# Nanobody mutants against thioredoxin

The target was thioredoxin from Enterobacterales, a member of a family of small disulfide-reducing proteins.

Target sequence: MSELKKYDENNFCEIERYSGVSVVRLYADWCAPCRQSDVFFREFARQLPEDIRTGVVNVILAPTLTWKYDIASIPVTLFFRQGQLVKRAYGPKSISELSRDLMGAKDQQAYH

Starting nanobody: QVQLVESGGGLVQAGGSLRLSCAASGRTFSILSVGWFRQAPGKEREIVGAIFWANDSTYYADSVRGRVTISRDYAQNTVYLQMNSLKPEDTAVYYCAALVILDGVYPGFVRLKTYWGQGTQVTVSS

Structure prediction before any mutation:
Amino acid sequence: MSELKKYDENNFCEIERYSGVSVVRLYADWCAPCRQSDVFFREFARQLPEDIRTGVVNVILAPTLTWKYDIASIPVTLFFRQGQLVKRAYGPKSISELSRDLMGAKDQQAYH
Amino acid sequence: QVQLVESGGGLVQAGGSLRLSCAASGRTFSILSVGWFRQAPGKEREIVGAIFWANDSTYYADSVRGRVTISRDYAQNTVYLQMNSLKPEDTAVYYCAALVILDGVYPGFVRLKTYWGQGTQVTVSS
């Protein structure tokens, strides 16, 4: 089982410069709902094609990202398209909910 | 609630030094990190650096790296921004900000909020 990539202030530009779709979960180690939902995000990410970037951000170690994206709560899953934030999914999410959100992010014109 | 009050701004000649203070009060036990930001006229607010409450590790933006130091006084709940080798480009209003855990019963998530100080002016003359 491969470990999810960890992003912080030093490497988050890789997400912001990526022309495809990226899915990033924000968490903290002491956050019980984050720990309880971690397995669902890991399983969701494992099944994604190679051209979708996935990763995690520990908000305690990356305060600038928390401020830049105005994060109101954790856990939250952020969906990026062409380096732009297109969706925030607050709270624990099932694999089916994350998959639905991803499909919307991939096709913004047909998203709704 | 967290309240932040900045002080220590003023006029300084280029090459000089200045130390800003950010005094925190209220529910300071809920602070996760404190950051320093600045906003020059006609520009967007930008981060200068931050200190992480749990372990005192620090982050500095590239534009100030090597010229600033952030430190903390636990007894006074005060965060300092020491600025050295100041340049006219450092002229701005400087703000401190606290990233805070909000209290409450929230099944499935933990809420975060940022509280801002009122700002203190730093002017660096050539």
């Amino acid at each position: 089982m491969s470990e999810l990539k960890k992003y912080d202030e030093n490497n988050f530009c890789e997400i912001e410069r990526y022309s495809g779709v990226s899915v990033v979960r924000l968490y903290a180690d002491w956050c019980a709902p984050c720990r309880q939902s971690d397995v669902f995000f890991r399983e969701f990410a494992r099944q994604l094609p190679e051209d979708i970037r996935t990763g995690v951000v520990n908000v305690i170690l990356a305060p600038t990202l928390t401020w830049k994206y105005d994060i109101a709560s954790i856990p939250v899953t952020l969906f990026f398209r062409q380096g732009q934030l297109v969706k925030r999914a607050y709270g624990p999410k099932s694999i089916s909910e994350l998959s639905r959100d991803l499909m919307g992010a991939k096709d913004q014109q047909a998203y709704h | 609630q967290v309240q932040l009050v900045e002080s220590g701004g003023g006029l300084v000649q280029a090459g000089g030094s200045l130390r800003l203070s950010c005094a925190a009060s209220g529910r300071t036990f809920s602070i996760l990190s404190v950051g320093w930001f600045r906003q020059a006229p006609g520009k967007e607010r930008e981060i200068v650096g931050a200190i992480f409450w749990a372990n005192d590790s620090t982050y500095y933006a590239d534009s100030v790296r090597g010229r600033v130091t952030i430190s903390r006084d636990y007894a006074q709940n005060t965060v300092y921004l020491q600025m050295n080798s100041l340049k006219p480009e450092d002229t701005a209003v400087y703000y401190c900000a606290a990233l805070v855990i909000l209290d409450g019963v929230y099944p499935g998530f933990v809420r975060l909020k940022t509280y801002w100080g009122q700002g203190t002016q730093v002017t660096v003359s050539s």

The site on the target spanned Trp30, Cys31 and Pro33, a largely helical stretch from Val59 to Trp67, and the loop from Ile71 to Pro75, along with Glu9 and Tyr90 to Pro92. Numbering is sequential along each chain and follows no antibody scheme. All structures and outcomes were computed, and none was measured experimentally. Each mutant was compared with its parent, the best design up to that point.

## 1. G108L + T114F

In CDR3, Gly108 grazed target Pro92 and nearby residues, while Thr114 packed against target Trp67 and hydrogen-bonded to it. The pair was predicted to impair binding severely and was dropped. Leu108 reached target Pro92, but Phe114 moved to target Pro63 and Thr66, and the pose shifted. Binder Ile47 and Ala50 also left Trp67, whose disrupted surroundings may explain the loss.

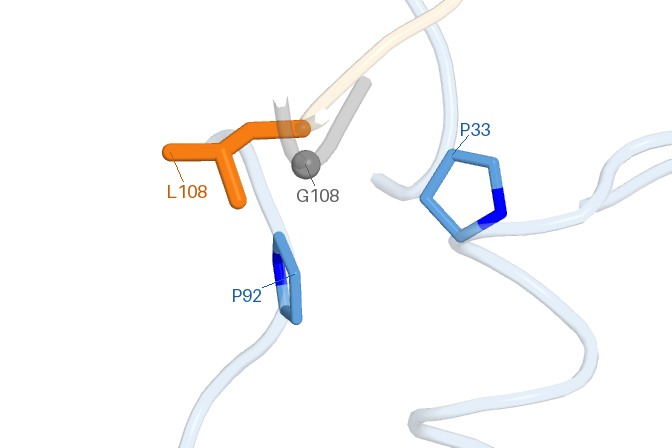
G108L near target Pro33 and Pro92, with the old residue gray, the new one orange and the target's residues blue. Each close-up shows one of several predicted models, with close polar atoms joined by dashes; the description keeps to bonds found in a majority of the models.

## 2. G108D

Gly108, in loose contact around target Pro92, became aspartate. This change was predicted to improve binding and was kept. Asp108 rested against Pro92, although binder Val110 lost target Pro33. A short polar side chain may have added contact while leaving its charge accessible to water.

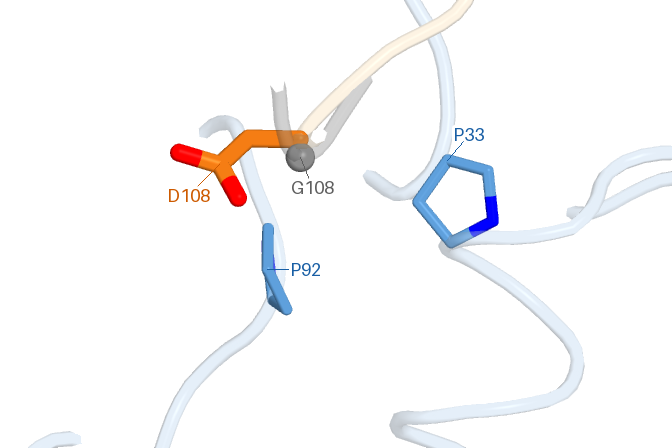
G108D near target Pro33 and Pro92.

## 3. P107R + T114F

CDR3 Pro107 skimmed target Pro33 and Gln36, and Thr114 hydrogen-bonded to target Trp67. The mutant was expected to be a weaker binder and was set aside. Arg107 remained peripheral. Phe114 touched target Pro63, Thr66 and Trp67 without the hydrogen bond, and binder Ile47 and Ala50 again lost Trp67. This repetition cast suspicion on T114F, though it was never tested alone.

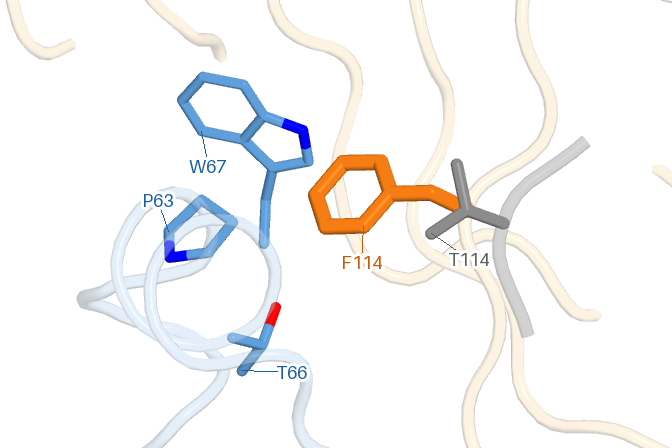
T114F beside target Pro63, Thr66 and Trp67.

## 4. L32D + D108S

Leu32 in CDR1 lay against target Ile60, and Asp108 against target Pro92. Together the changes were predicted to weaken binding greatly, so the parent stayed. Ser108 kept its contact, whereas Asp32 only brushed target Trp30 and Ile60. A carboxylate probably suited that nonpolar patch poorly, although losing Asp108 may have contributed.

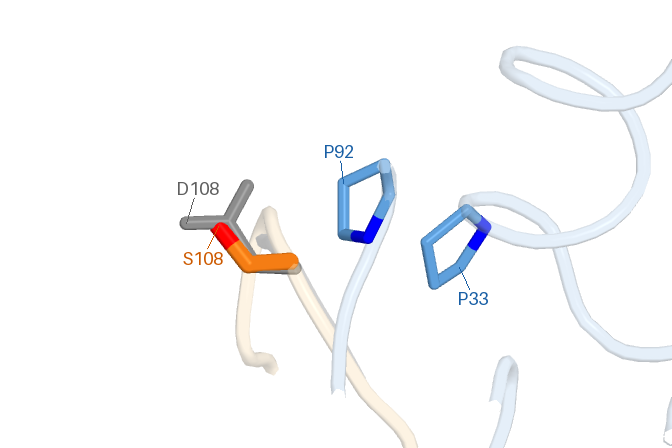
D108S near target Pro33 and Pro92.

## 5. L32Y + D108L

The same binder positions, facing target Ile60 and Pro92, received tyrosine and leucine. This combination was expected to reduce affinity and was discarded. Both new residues retained those partners, so the contacts offered no explanation.

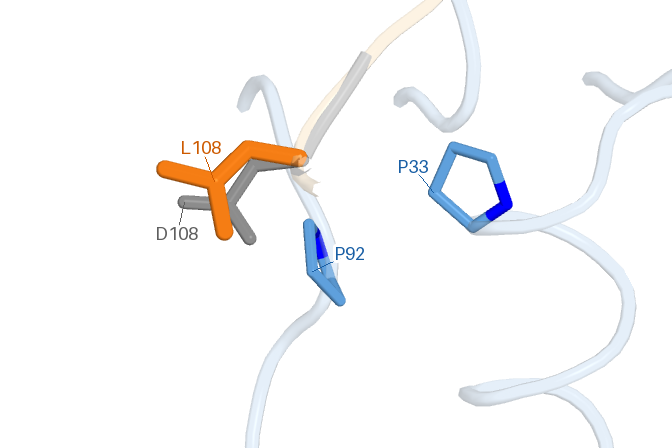
D108L near target Pro33 and Pro92.

## 6. L99I + R111L

In CDR3, Leu99 contacted target Pro63, Thr66 and Trp67, while Arg111 hardly reached target Ala72 and Ser73. The pair was predicted to be harmless but offered no gain, and the parent remained. Ile99 lost only Pro63, Leu111 stayed marginal, and binder Val110 added packing with target Ile74. Swapping similar hydrophobic side chains at 99 apparently disturbed little.

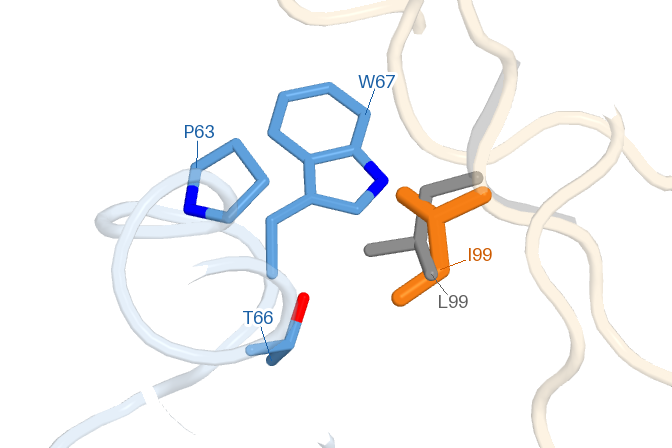
L99I beside target Pro63, Thr66 and Trp67.

## 7. L99K

Lysine replaced Leu99 against target Pro63, Thr66 and Trp67. The change was predicted to be harmful and was not retained. Lys99 hydrogen-bonded to the target's Thr66 backbone, and binder Ser33 to Trp67. However, binder Leu32, Ser33 and Ile47 lost packing with target Ile60, Pro63 and Trp67, respectively. The new contacts probably could not repay these losses and the cost of partly burying a charge.

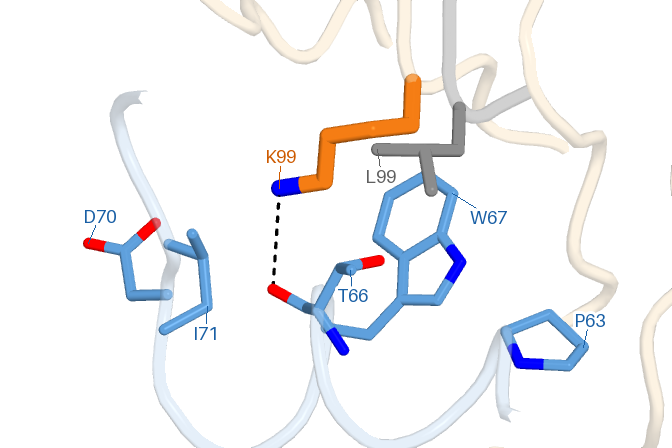
L99K with target Pro63, Thr66, Trp67, Asp70 and Ile71.

## 8. F52I + F109G

Phe52 in CDR2 touched target Leu61 and Pro63, and Phe109 in CDR3 touched target Ser73. Replacing both was predicted to strengthen binding, and the mutant became the parent. Ile52 kept both partners, Gly109 made only glancing contacts, and binder Asp108 eased off target Pro92. No added contact explained the gain; shedding bulk at either position may have improved the fit.

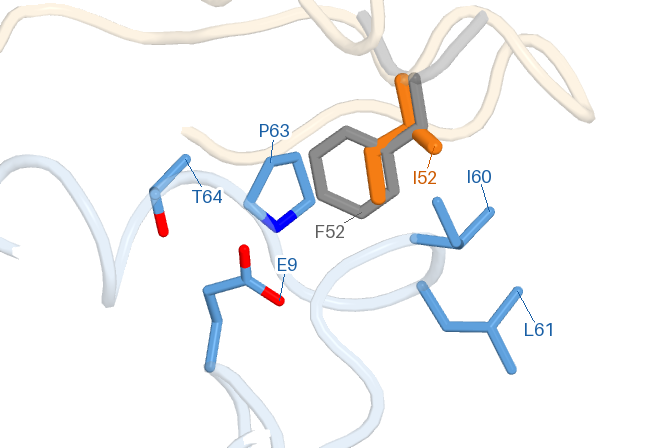
F52I with target Glu9, Ile60, Leu61, Pro63 and Thr64.

## 9. L99F + Y106F + V110Y

Within CDR3, Leu99 met target Pro63, Thr66 and Trp67, and Tyr106 grazed target Pro33. Val110 covered target Trp30 and Cys31 and shared a backbone hydrogen bond with target Ile74. The trio was predicted to impair binding and was dropped. Tyr110 added Pro33, Phe106 had no stable contact, and Phe99 lay on target Val59 and Thr66. Binder residues 47, 99 and 114 all lost Trp67, plausibly outweighing the new packing.

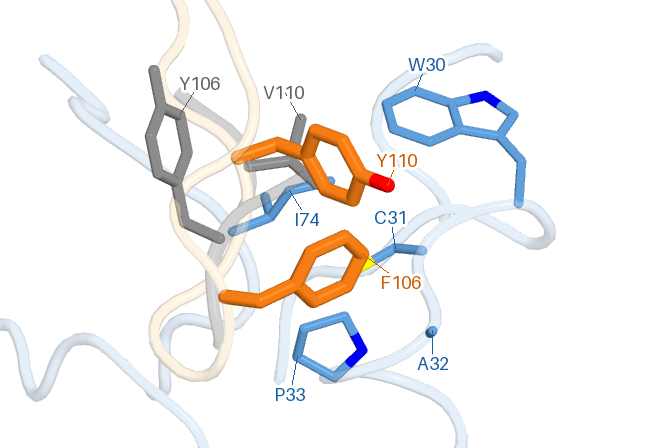
V110Y + Y106F with target Trp30, Cys31, Ala32, Pro33 and Ile74.

## 10. D108I + G109I + R111F

Asp108 and Gly109 sat loosely near target Pro33 and Pro75, and Arg111 near target Ala72 and Ser73. The changes were expected to reduce affinity, and none was kept. Ile108 met target Pro92, Ile109 met target Ser73 and Gly91, and Phe111 also met Ser73. Despite the extra contacts, three bulky hydrophobic residues may have strained CDR3.

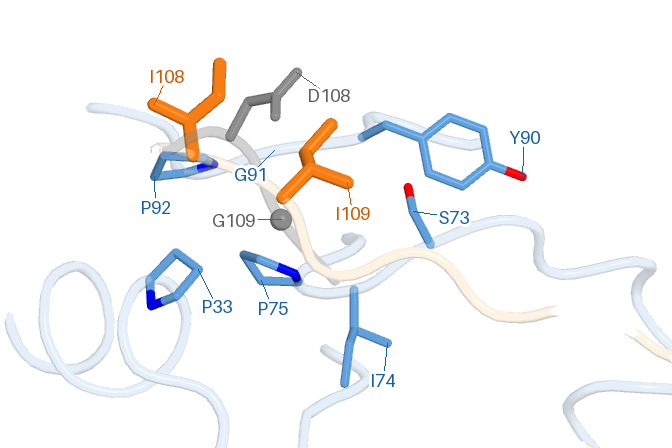
G109I + D108I with target Pro33, Ser73, Ile74, Pro75, Tyr90, Gly91 and Pro92.

## 11. L32F

Leu32, resting on target Ile60, became phenylalanine. The change was predicted to be helpful and was carried forward. Phe32 had the same partner, but its broad nonpolar ring may have covered that surface more fully.

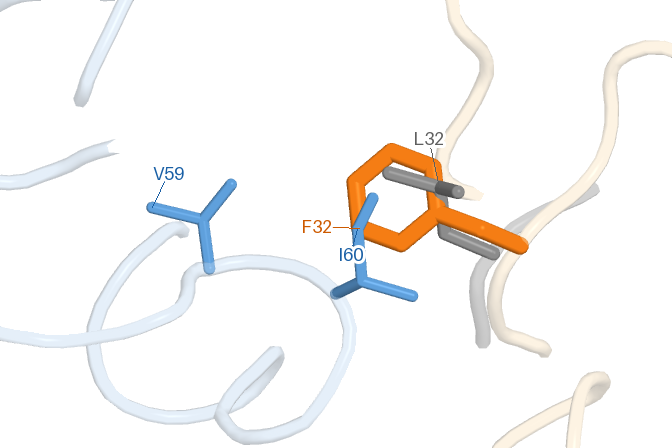
L32F beside target Val59 and Ile60.

## 12. S33E + V34A + Y59S

In CDR1, Ser33 contacted target Pro63 and Val34 grazed target Trp67. CDR2 Tyr59 lay on target Glu9 and Thr64. This mutant was expected to be a stronger binder and became the parent. Glu33 packed against Pro63 and Trp67 and hydrogen-bonded to target Thr66, while Ser59 hydrogen-bonded to Glu9. Binder Phe32 also gained target Trp30 and Val59. These additions probably outweighed packing lost by binder Ile52 and Leu99, though this mutant could not separate the three changes.

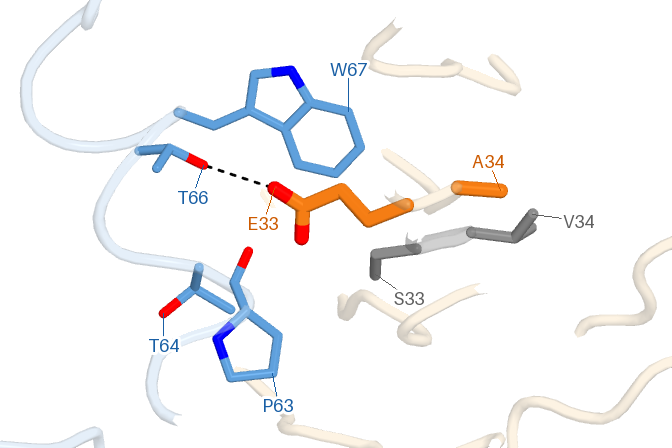
S33E + V34A with target Pro63, Thr64, Thr66 and Trp67.

## 13. F32I + S57G

Phe32 now spanned target Trp30, Val59 and Ile60, whereas CDR2 Ser57 had no consistent partner. The pair was predicted to weaken binding sharply and was rejected. The complex could not be modelled reliably, so no contacts could be read. Loss of the ring or a more flexible CDR2 could have been responsible.

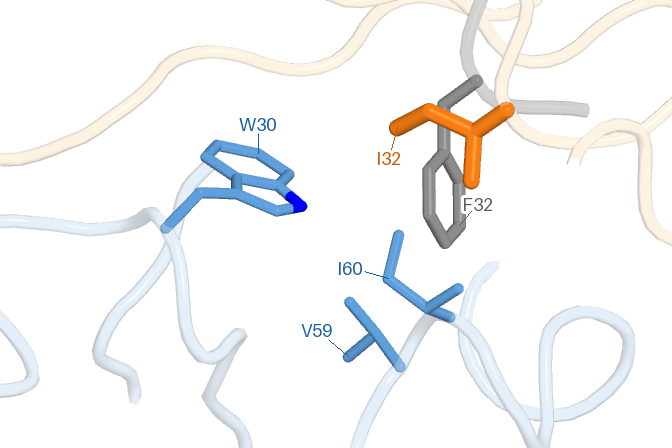
F32I with target Trp30, Val59 and Ile60.

## 14. I101P

Ile101 in CDR3 leaned against target Trp30. Proline was expected to leave affinity about the same, and the parent stayed. Pro101 preserved the contact, suggesting that either nonpolar side chain could serve against the indole ring.

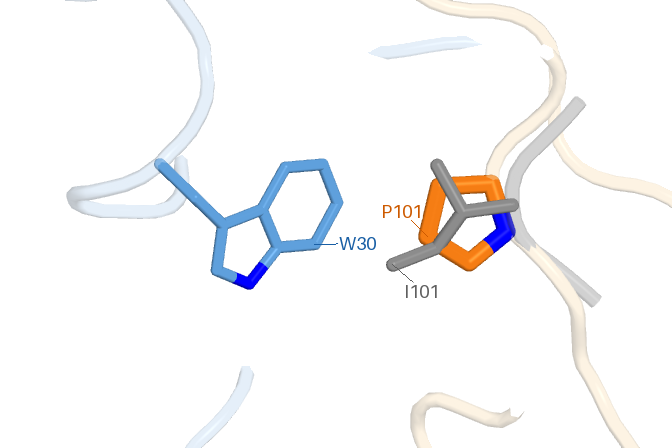
I101P beside target Trp30.

## 15. A97G + L112N

In CDR3, Ala97 touched target Trp67, and the Leu112 backbone hydrogen-bonded to that of target Ala72. The combination was predicted to be very harmful and was dropped. Gly97 nearly lost Trp67. Asn112 gave up Ala72, contacting target Ser73 and bonding to the target's Ile74 backbone, while binder Asp108 lost a backbone hydrogen bond to Ser73. Thinner packing and altered loop pairing were both plausible causes.

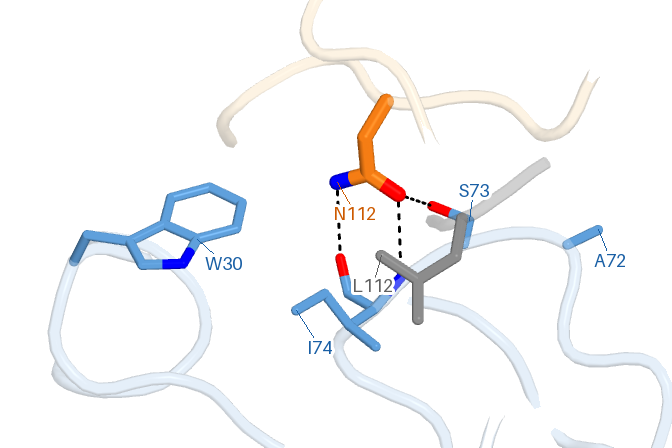
L112N, with the old binder laid onto the new pose, near target Trp30, Ala72, Ser73 and Ile74.

## 16. S59Y

Ser59, which hydrogen-bonded to target Glu9 and touched target Pro63, was returned to tyrosine. The reversal was predicted to impair binding, so serine stayed. Tyr59 packed against target Glu9 and Thr64 without the hydrogen bond, and binder Ala50 and Ala97 lost target Pro63 and Trp67, respectively. This isolated a benefit of serine, probably from its small size and well-placed hydroxyl.

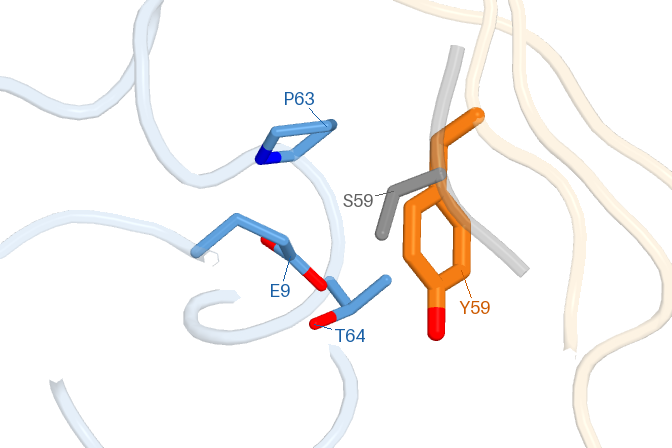
S59Y beside target Glu9, Pro63 and Thr64.

## The final design

The best design was mutant 12, carrying L32F + S33E + V34A + F52I + Y59S + G108D + F109G. It was expected to be a much stronger binder than the starting nanobody, and its interface was modelled with confidence.

Final sequence: QVQLVESGGGLVQAGGSLRLSCAASGRTFSIFEAGWFRQAPGKEREIVGAIIWANDSTSYADSVRGRVTISRDYAQNTVYLQMNSLKPEDTAVYYCAALVILDGVYPDGVRLKTYWGQGTQVTVSS

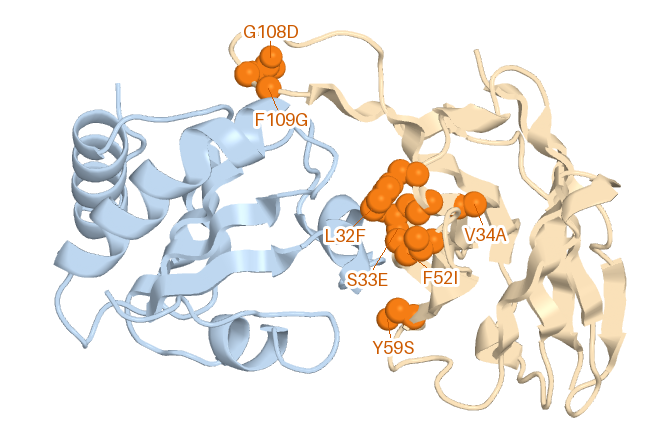
The final complex, with the target pale blue, the binder pale orange and side chains that differ from the start as orange spheres.

## What this target wants from a binder

The predictions favored enclosing target Trp67 with nonpolar groups from binder Phe37, Ile47, Ala50, Ala97 and Leu99, plus a hydrogen bond from Thr114. They preferred phenylalanine at binder position 32, over target Trp30, Val59 and Ile60, and a small hydroxyl side chain at 59, facing target Glu9. Binder position 99 accepted leucine or isoleucine, and 101 accepted isoleucine or proline.

The favored models kept backbone hydrogen bonds from binder Val110 and Leu112 to target Ile74 and Ala72. Binder Asp108 helped on its own, whereas Glu33, Ala34, Ile52 and Gly109 were supported only in combinations.

The predictions disfavored lysine at binder position 99. They also disfavored combinations that put a charge at 32, placed phenylalanine at 99 or 114, loaded 108, 109 and 111 with hydrophobic bulk, or disturbed the backbone pairing at 112. Extra contacts alone were a poor guide to predicted affinity.